Antibody substitutions against a cyclic-phosphate processing Receiver domain-containing protein

Target, cyclic-phosphate processing Receiver domain-containing protein: MIDLWLDDERDPEDPRVQELFNADAGMVWVKTVDAAMARLRQGNVGFISLDHDLGTTATGYDLACWIEQRAFHNELPRLAWRVHSANTVGASAIRRAMENADRYWIDHERNASEPESSL

Starting antibody Fv, numbered sequentially along each chain: VH: QVQLVQSGAEVKKPGSSVKVSCKASGYTSRNNNISWVRQAPGQGLEYLGIILINLGETNYNEKFKGRVTITADKSTSTAYMELSSLRSEDTAVYYCARNIRKGYRSADVFSVWGQGTMVTVSS VL: DVVMTQSPLSLPVTLGQPASISCRSSQSSELIKLLSVVYWFQQRPGQSPRRLIYENSNRASGVPDRFSGSGSGTDFTLKISRVEAEDVGVYYCMQSFGRTRTFGQGTKLEIK

A model of the two together, with the target as the first chain:
């Protein structure tokens, strides 16, 4: 399982980024929504830390919405998450989407782990 | 093991409603999503919507302009799709299906399907 | 509204030969193209549909390795390396974006 750092500017191997934003040198740095989605679709991501502003039209919020919808449809495995954005409006929007994803994942995980044989 | 068993064929008049059931055989609340897809005779598949049974949360294809209602009864492991204001073009086989996930890499979209329910709308 | 256009609509193939089915999305938004994925389904005569490929290129469990999917953006392809008699049926692509799901019109595969 790998940990993703979604940020277009701040390197998770930089000690300053680790101190100020709680990055970790073992995180895989992805700079775009496309790169993050490619990693997420491989199914080996256990954690993501999201920035909102990525220097492109696509934002961390767009990725969070994509994650939410795939969690709703039971199409993406659960991962842990955090937000490390200075954009407070964007950070709040990401949290709302990811909290919905958590709700859907918890519901699916509870159901997936139960035996089917009781009938 | 897990199967989706649907209610029998129906013949309806234009303007009426139909309610198709989908019961999970071998299911408890553990696989709690049901989607509905239809197929008109000689035509392709069309997505109608989904329900998360335990949460009661739904999402619908907007093409049906509020004519479709998807519900569930968790105590009987049964989902229902109701289509109102029926027209002759609503004649189709209606399928239920669901996504099953086993392990973290497997995203099996529409991995289990019901047998289908023929709904005929004729004067 | 997104339209998924399959080509060809009818595909007669000699047993043991390869087959290729294409699917094109009418989506013009670069963001939605980035966020969208495609699935492939097989429907054998008289049966319910069966999943083949999820998320553009991943073969579903129990699907023979002669099936493969490829593509991104607006253009997607299902390939069968060697067609067998059991492969007769109709093949559908489906684009998924958010809560929106749109099927192609289908491609009927037949043995010559």
């Amino acid at each position: 399982m790998i940990d993703l750092w979604l940020d277009d500017e701040r390197d998770p191997e930089d000690p300053r980024v680790q101190e100020l934003f709680n990055a970790d040198a073992g995180m895989v740095w992805v700079k775009t929504v496309d790169a993050a989605m490619a990693r997420l679709r491989q199914g080996n991501v256990g954690f993501i830390s999201l920035d909102h502003d990525l220097g492109t039209t696509a934002t961390g919020y767009d990725l969070a919405c994509w994650i939410e919808q795939r969690a709703f449809h039971n199409e993406l495995p659960r991962l842990a998450w955090r937000v490390h954005s200075a954009n407070t409006v964007g950070a709040s929007a990401i949290r709302r989407a990811m909290e919905n994803a958590d709700r859907y994942w918890i519901d699916h995980e509870r159901n997936a782990s139960e035996p089917e044989s009781s009938l | 093991q897990v199967q989706l068993v649907q209610s029998g064929a129906e013949v309806k008049k234009p303007g009426s409603s139909v309610k198709v059931s989908c019961k999970a055989s071998g299911y408890t609340s553990r696989n709690n999503n049901i989607s509905w897809v239809r197929q008109a005779p000689g035509q392709g598949l069309e997505y109608l919507g989904i329900i998360l049974i335990n949460l009661g949360e739904t999402n619908y294809n907007e093409k049906f302009k509020g004519r479709v209602t998807i519900t569930a009864d968790k105590s009987t492991s049964t989902a229902y799709m109701e289509l109102s204001s029926l027209r002759s073009e609503d004649t189709a086989v209606y399928y239920c299906a669901r996504n099953i996930r086993k392990g973290y890499r497997s995203a099996d979209v529409f991995s289990v399907w019901g047998q289908g329910t023929m709904v005929t709308v004729s004067s | 509204d997104v339209v998924m256009t399959q080509s060809p609509l009818s595909l007669p193939v000699t047993l043991g030969q390869p087959a290729s089915i294409s699917c094109r999305s009418s989506q013009s938004s670069e963001l939605i193209k980035l966020l969208s994925v495609v699935y492939w389904f097989q429907q054998r005569p008289g049966q319910s549909p069966r999943r083949l490929i999820y998320e553009n290129s991943n073969r579903a469990s129990g699907v023979p390795d002669r099936f493969s999917g490829s593509g991104s953006g607006t253009d997607f392809t299902l390939k069968i390396s060697r067609v067998e008699a059991e492969d007769v049926g109709v093949y559908y692509c489906m684009q998924s974006f958010g809560r929106t799901r749109t099927f192609g019109q289908g491609t009927k595969l037949e043995i010559k």

All structures and binding effects here are computed predictions, not experimental measurements.

1. Light-chain Leu35Tyr replaces a CDR-L1 leucine that rests against target Met37 and Trp66, with a backbone hydrogen bond to Trp66. The predicted effect is negative relative to the starting design, which is kept. The mutant cannot be placed reliably on the target, but the larger aromatic ring may fit this hydrophobic patch poorly.

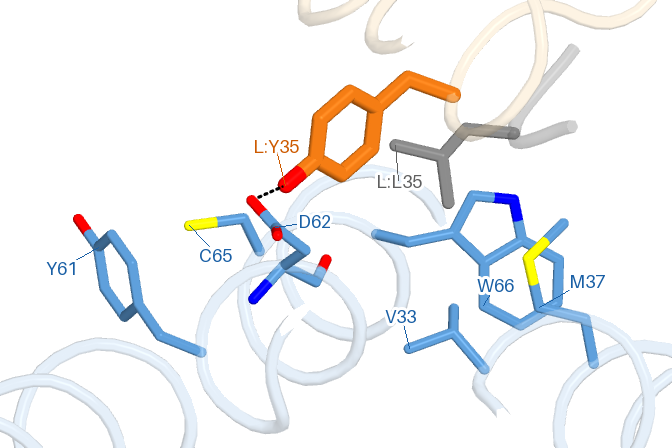
Light-chain Leu35Tyr near target Met37 and Trp66, with the old side chain gray, the new one orange and target residues blue. In every panel, a dashed line is a polar contact in that particular model; the text counts only contacts that most of the models share.

2. Heavy-chain Arg30Asn/Asn99Arg changes a CDR-H1 arginine touching target Asn111 and a CDR-H3 asparagine hydrogen-bonded to the backbone of target His73. The pair is predicted to weaken binding, so the starting design stays. No dependable arrangement emerges; lost contacts or crowding by the new arginine could be responsible.

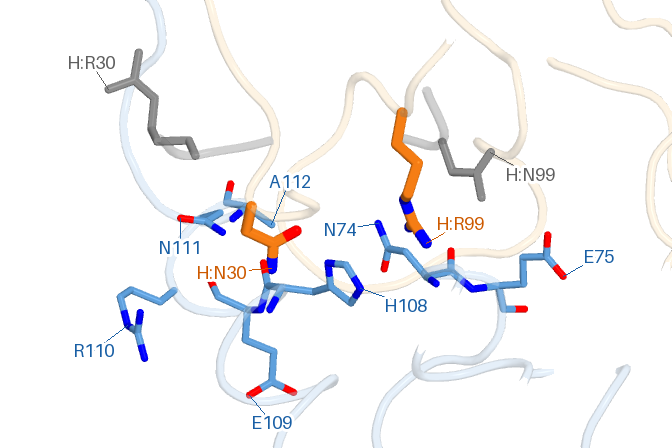
Heavy-chain Arg30Asn/Asn99Arg overlaid on the earlier design's pose, near target Asn74, Glu75 and Asn111.

3. Heavy-chain Arg101Gly removes a CDR-H3 side chain that hydrogen-bonds to target Asn74 and lies along that loop at Asn74, Leu76 and Pro77. It is expected to reduce affinity and is dropped. The resulting complex is uncertain, though glycine plausibly gives up these contacts and loosens CDR-H3.

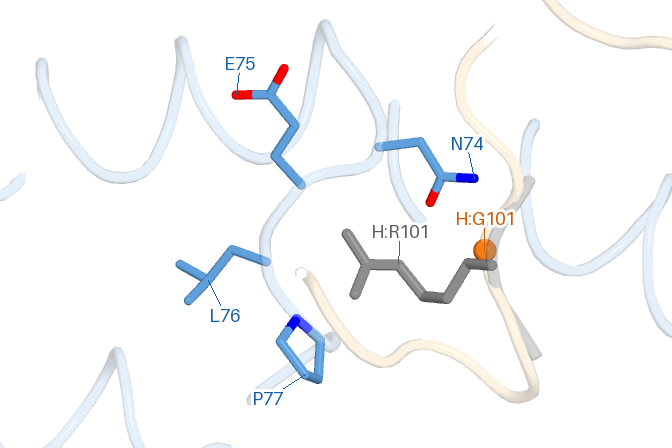
Heavy-chain Arg101Gly beside target Asn74, Glu75, Leu76 and Pro77.

4. Light-chain Arg99Tyr alters a CDR-L3 arginine that hydrogen-bonds to target Gln69 and Tyr104 and contacts Gln69 and Phe72. The modelled interface improves, making this the best design so far. Tyrosine loses the hydrogen bonds but still sits against Gln69 and Phe72, suggesting that an aromatic ring suits this helical surface better than a flexible, charged side chain.

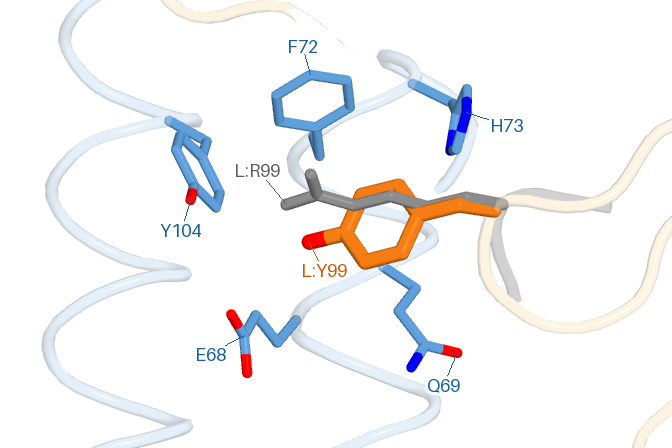
Light-chain Arg99Tyr with target Gln69, Phe72, His73 and Tyr104.

5. This mutant combines heavy-chain Leu52Asn/Val109Ile with light-chain Val37Asp. Leu52 in CDR-H2 contacts target Phe72 and Tyr104, Val109 in CDR-H3 contacts target Glu75, and Val37 in CDR-L1 only grazes target Arg41 and Arg70. The combination is predicted to strengthen binding, and all three substitutions are carried forward. Asp37 forms salt bridges with those arginines and hydrogen-bonds to target Trp66. Asn52 keeps Phe72 and hydrogen-bonds to target Asp107, while Ile109 stays against Glu75. Nearby, heavy-chain Asn33 gains a hydrogen bond to the target backbone and heavy-chain Asn99 loses one. Better charge and polar pairing probably help, although no single substitution can be credited.

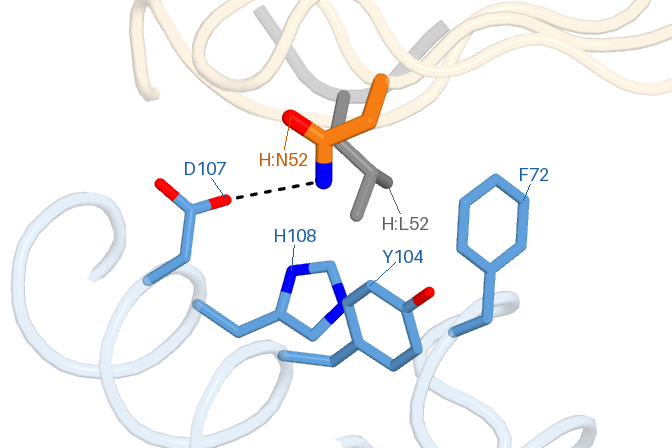
Heavy-chain Leu52Asn among target Phe72, Tyr104 and Asp107.

6. Heavy-chain Asn33Gly/Tyr104Gly removes the CDR-H1 asparagine bonded to the backbone of target Phe72 and a CDR-H3 tyrosine touching target Glu109. The predicted effect is strongly negative, and neither substitution is kept. The model finds no convincing placement. Lost contacts and added flexibility in either loop are possible causes.

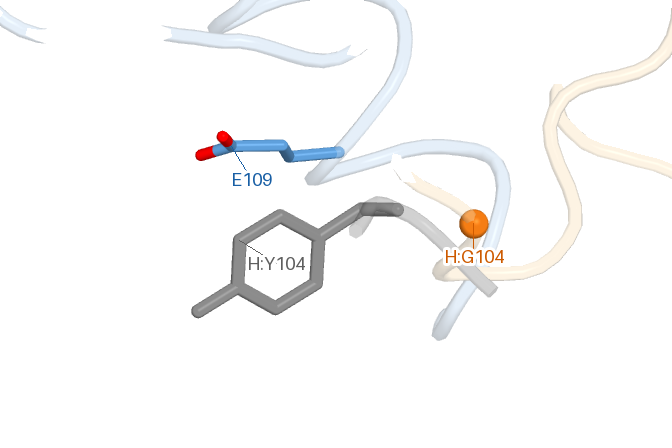
Heavy-chain Tyr104Gly overlaid on the earlier design's pose, beside target Glu109.

7. Heavy-chain Ala107His accompanies light-chain Leu34Gln. The CDR-H3 alanine scarcely reaches target Gln42, Gly43 and Pro77, whereas the CDR-L1 leucine covers target Val33, Asp34 and Met37. The modelled interface deteriorates, leaving mutant 5 the best design so far. His107 touches Gly43 and Pro77 and hydrogen-bonds to the Gly43 backbone. Gln34 hydrogen-bonds to Asp34 but leaves Val33 and Met37, and heavy-chain Arg101 loses target Glu75 and Leu76. The new polar contacts apparently do not repay these losses.

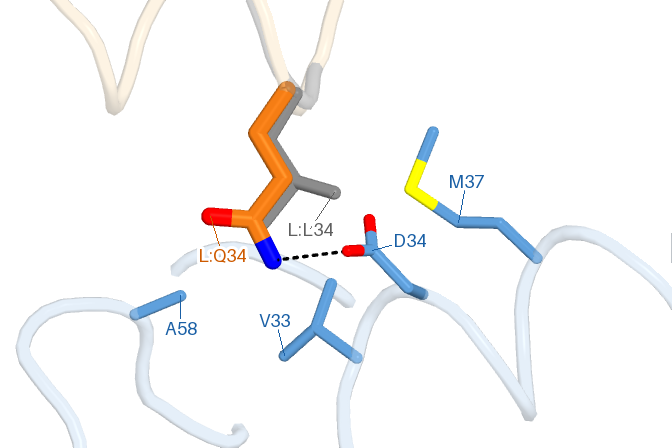
Light-chain Leu34Gln near target Val33, Asp34 and Met37.

8. Light-chain Leu34Gly changes only that leucine, which lies against target Val33, Asp34 and Met37. It is expected to reduce affinity sharply and is discarded. No reliable contacts can be assigned, but together with mutant 7, the result suggests that this helix favors hydrophobic bulk here.

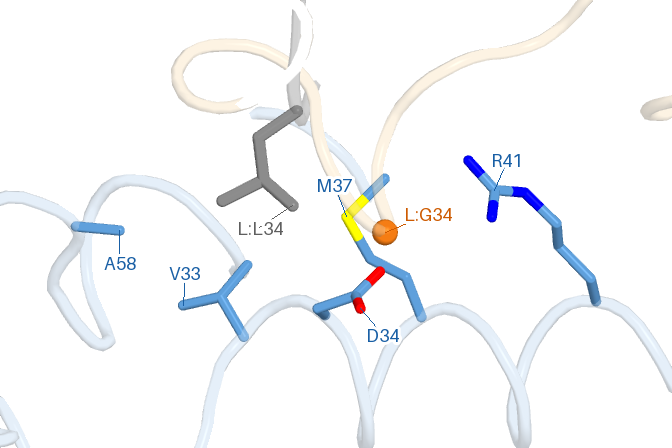
Light-chain Leu34Gly overlaid on the earlier design's pose, near target Val33, Asp34 and Met37.

9. Heavy-chain Leu55Asn/Glu57Val is paired with light-chain Leu35Val. In CDR-H2, Leu55 contacts target Tyr104 and Asp107, while Glu57 forms a salt bridge with target Arg103 and a hydrogen bond to Tyr104. Leu35 now touches target Met37 and Asp62. This set is predicted to weaken binding greatly and is not retained. Its binding geometry is unresolved; losing the charge or either leucine's packing could contribute.

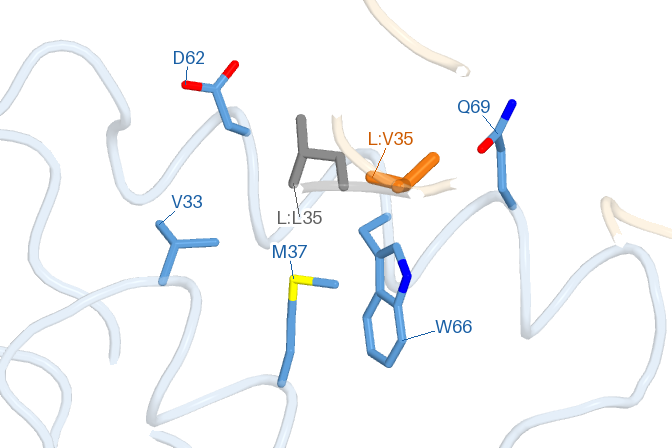
Light-chain Leu35Val with target Met37, Asp62 and Trp66.

10. Heavy-chain Glu57Lys alone reverses the charge of the residue bonded to target Arg103 and Tyr104. The predicted effect is strongly negative, so mutant 5 stands. Although no trustworthy complex is obtained, a likely explanation is that attraction to Arg103 becomes repulsion. A need for an acid here would also fit the valine in mutant 9.

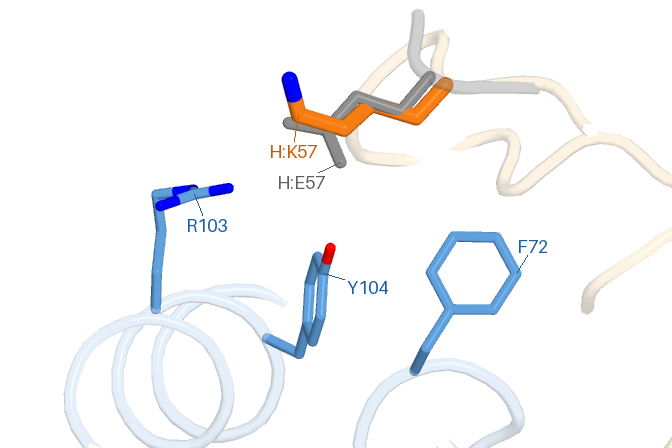
Heavy-chain Glu57Lys beside target Phe72, Arg103 and Tyr104.

11. Heavy-chain Asn33Thr/Asn54Thr replaces the asparagine bonded to the backbone of target Phe72 and a CDR-H2 asparagine hydrogen-bonded to target Asp107. The pair is expected to enhance affinity, and this mutant becomes the best design so far. Thr33 trades its hydrogen bond for packing against Phe72; Thr54 keeps the Asp107 bond and adds contact with target Asn111. The backbones of heavy-chain Arg30 and Asn32 gain hydrogen bonds to target Asn74 and His108, respectively, while light-chain Arg51 loses a salt bridge to target Glu75. One or both branched side chains may seat the heavy-chain loops more snugly.

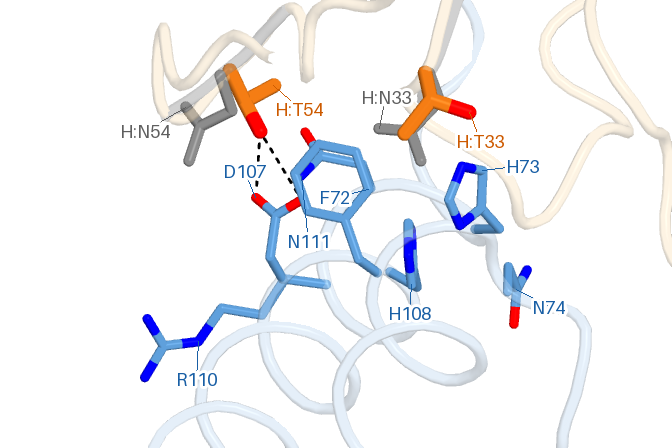
Heavy-chain Asn33Thr/Asn54Thr with target Phe72, Asp107 and Asn111.

12. Heavy-chain Asn52Leu/Glu57Lys comes with light-chain Asp37Thr. Asn52 engages target Phe72 and Asp107, Glu57 engages target Arg103 and Tyr104, and Asp37 pairs with target Arg41 and Arg70. The modelled interface deteriorates markedly, and mutant 11 is kept. Leu52 and Lys57 both lie against Phe72 and Tyr104, while Thr37 only brushes its arginine neighbors. Packing seems unable to replace the salt bridges and hydrogen bonds, although lysine alone already carried a large penalty in mutant 10.

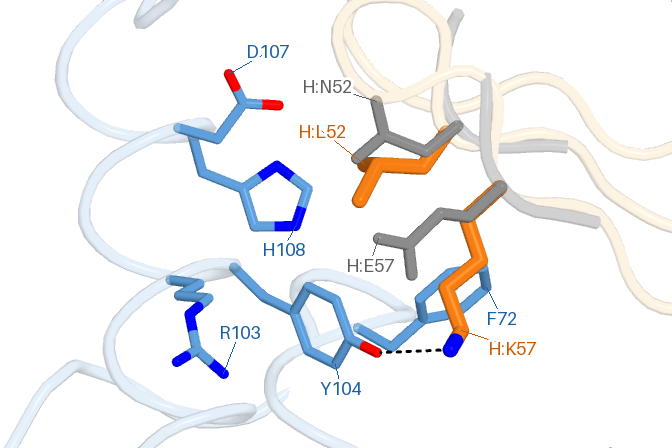
Heavy-chain Asn52Leu/Glu57Lys near target Phe72, Arg103, Tyr104 and Asp107.

13. Heavy-chain Tyr27Leu and light-chain Leu35Arg change a CDR-H1 ring resting on target Glu114 and Pro115 and a leucine now touching target Asp62. Together they are predicted to weaken binding substantially and are set aside. Without a credible placement, contacts cannot explain the result, though it agrees with the other Leu35 replacements.

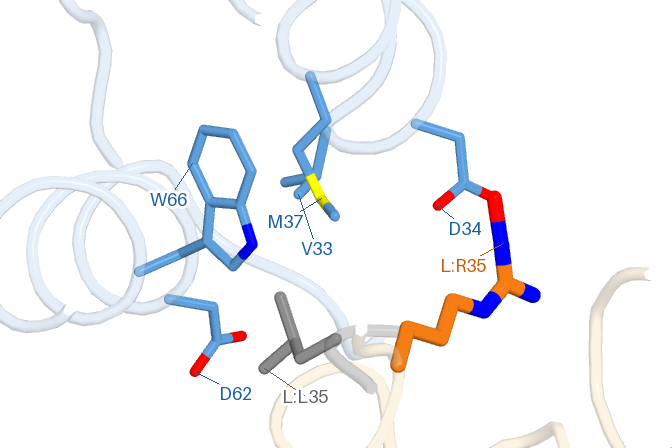
Light-chain Leu35Arg near target Met37, Asp62 and Trp66.

14. Heavy-chain Asn52Leu joins light-chain Asp37Val/Tyr99Lys. Beforehand, Asn52 meets target Phe72 and Asp107, Asp37 bridges target Arg41 and Arg70, and Tyr99 lies across target Gln69, Phe72 and His73. The predicted effect is large and negative, so none is adopted. Leu52 contacts Phe72 and target Tyr104 but lacks the Asp107 bond, Val37 makes only faint contact, and Lys99 just reaches Gln69. Heavy-chain Asn32 also loses its hydrogen bonds to target Asp107 and His108. Any of these losses may contribute.

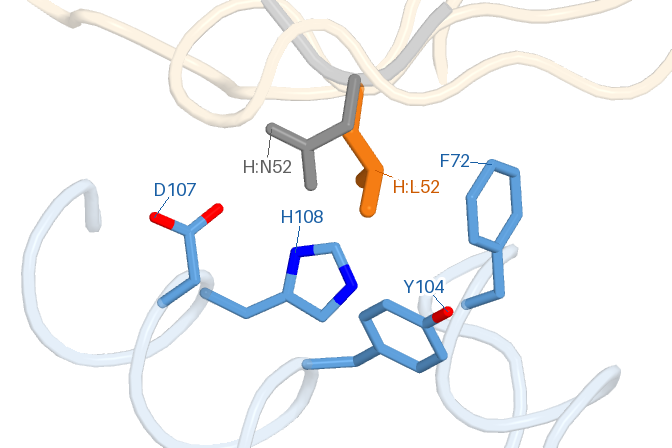
Heavy-chain Asn52Leu with target Phe72, Tyr104, Asp107 and His108.

15. Heavy-chain Asn32His is combined with light-chain Arg101Thr. Asn32 in CDR-H1 hydrogen-bonds to target Asp107 and His108 and touches Asn111; Arg101 in CDR-L3 leans on and hydrogen-bonds to target His73. The pair is expected to reduce affinity considerably and is dropped. The bound arrangement is uncertain, but histidine may not reproduce asparagine's bonding geometry, and threonine may be too short to reach His73.

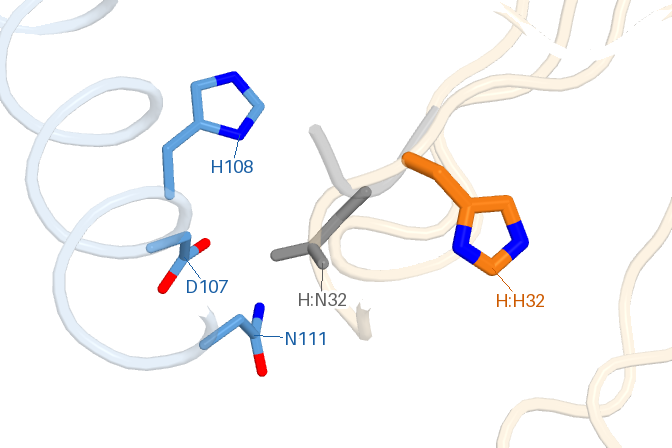
Heavy-chain Asn32His beside target Asp107, His108 and Asn111.

The overall best is mutant 11, carrying heavy-chain Asn33Thr/Leu52Asn/Asn54Thr/Val109Ile and light-chain Val37Asp/Arg99Tyr. Its modelled interface improves greatly on the start, though confidence in that interface is moderate.

Final design: VH: QVQLVQSGAEVKKPGSSVKVSCKASGYTSRNNTISWVRQAPGQGLEYLGIINITLGETNYNEKFKGRVTITADKSTSTAYMELSSLRSEDTAVYYCARNIRKGYRSADIFSVWGQGTMVTVSS VL: DVVMTQSPLSLPVTLGQPASISCRSSQSSELIKLLSDVYWFQQRPGQSPRRLIYENSNRASGVPDRFSGSGSGTDFTLKISRVEAEDVGVYYCMQSFGYTRTFGQGTKLEIK

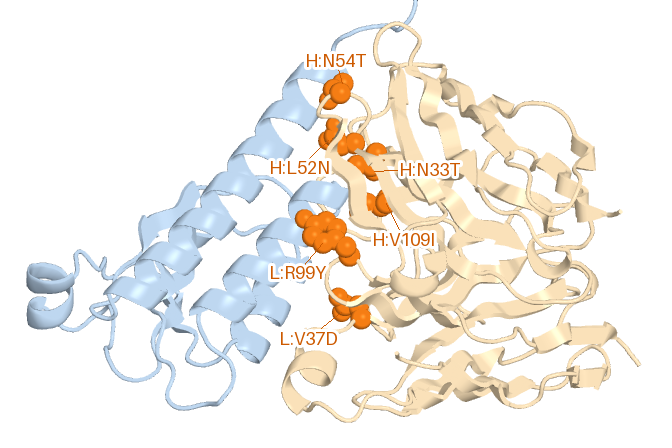
The final complex, with the target pale blue, the binder pale orange and side chains that differ from the start as orange spheres.

The predictions favor acids opposite the target's arginines: heavy-chain Glu57 at Arg103, and light-chain Asp37 at Arg41 and Arg70. Around target Phe72 they favor uncharged packing, notably from aromatic light-chain Tyr99, with heavy-chain Thr33 and Ile50 alongside. Target Asp107 is met by small hydrogen-bonding side chains, heavy-chain Asn32, Asn52 and Thr54. Light-chain Leu34 and Leu35 supply aliphatic bulk near target Val33, Met37 and Asp62, while the long, polar heavy-chain Arg101 reaches target Asn74.

Single substitutions support heavy-chain Glu57 and Arg101 and light-chain Leu34, Leu35 and Tyr99; the other preferences rest on combined changes or modelled contacts. The predictions disfavor glycine at contacting positions, a positive charge facing target Arg103, removal of the paired acids, and replacement of light-chain Leu34 or Leu35 with side chains of different size or polarity.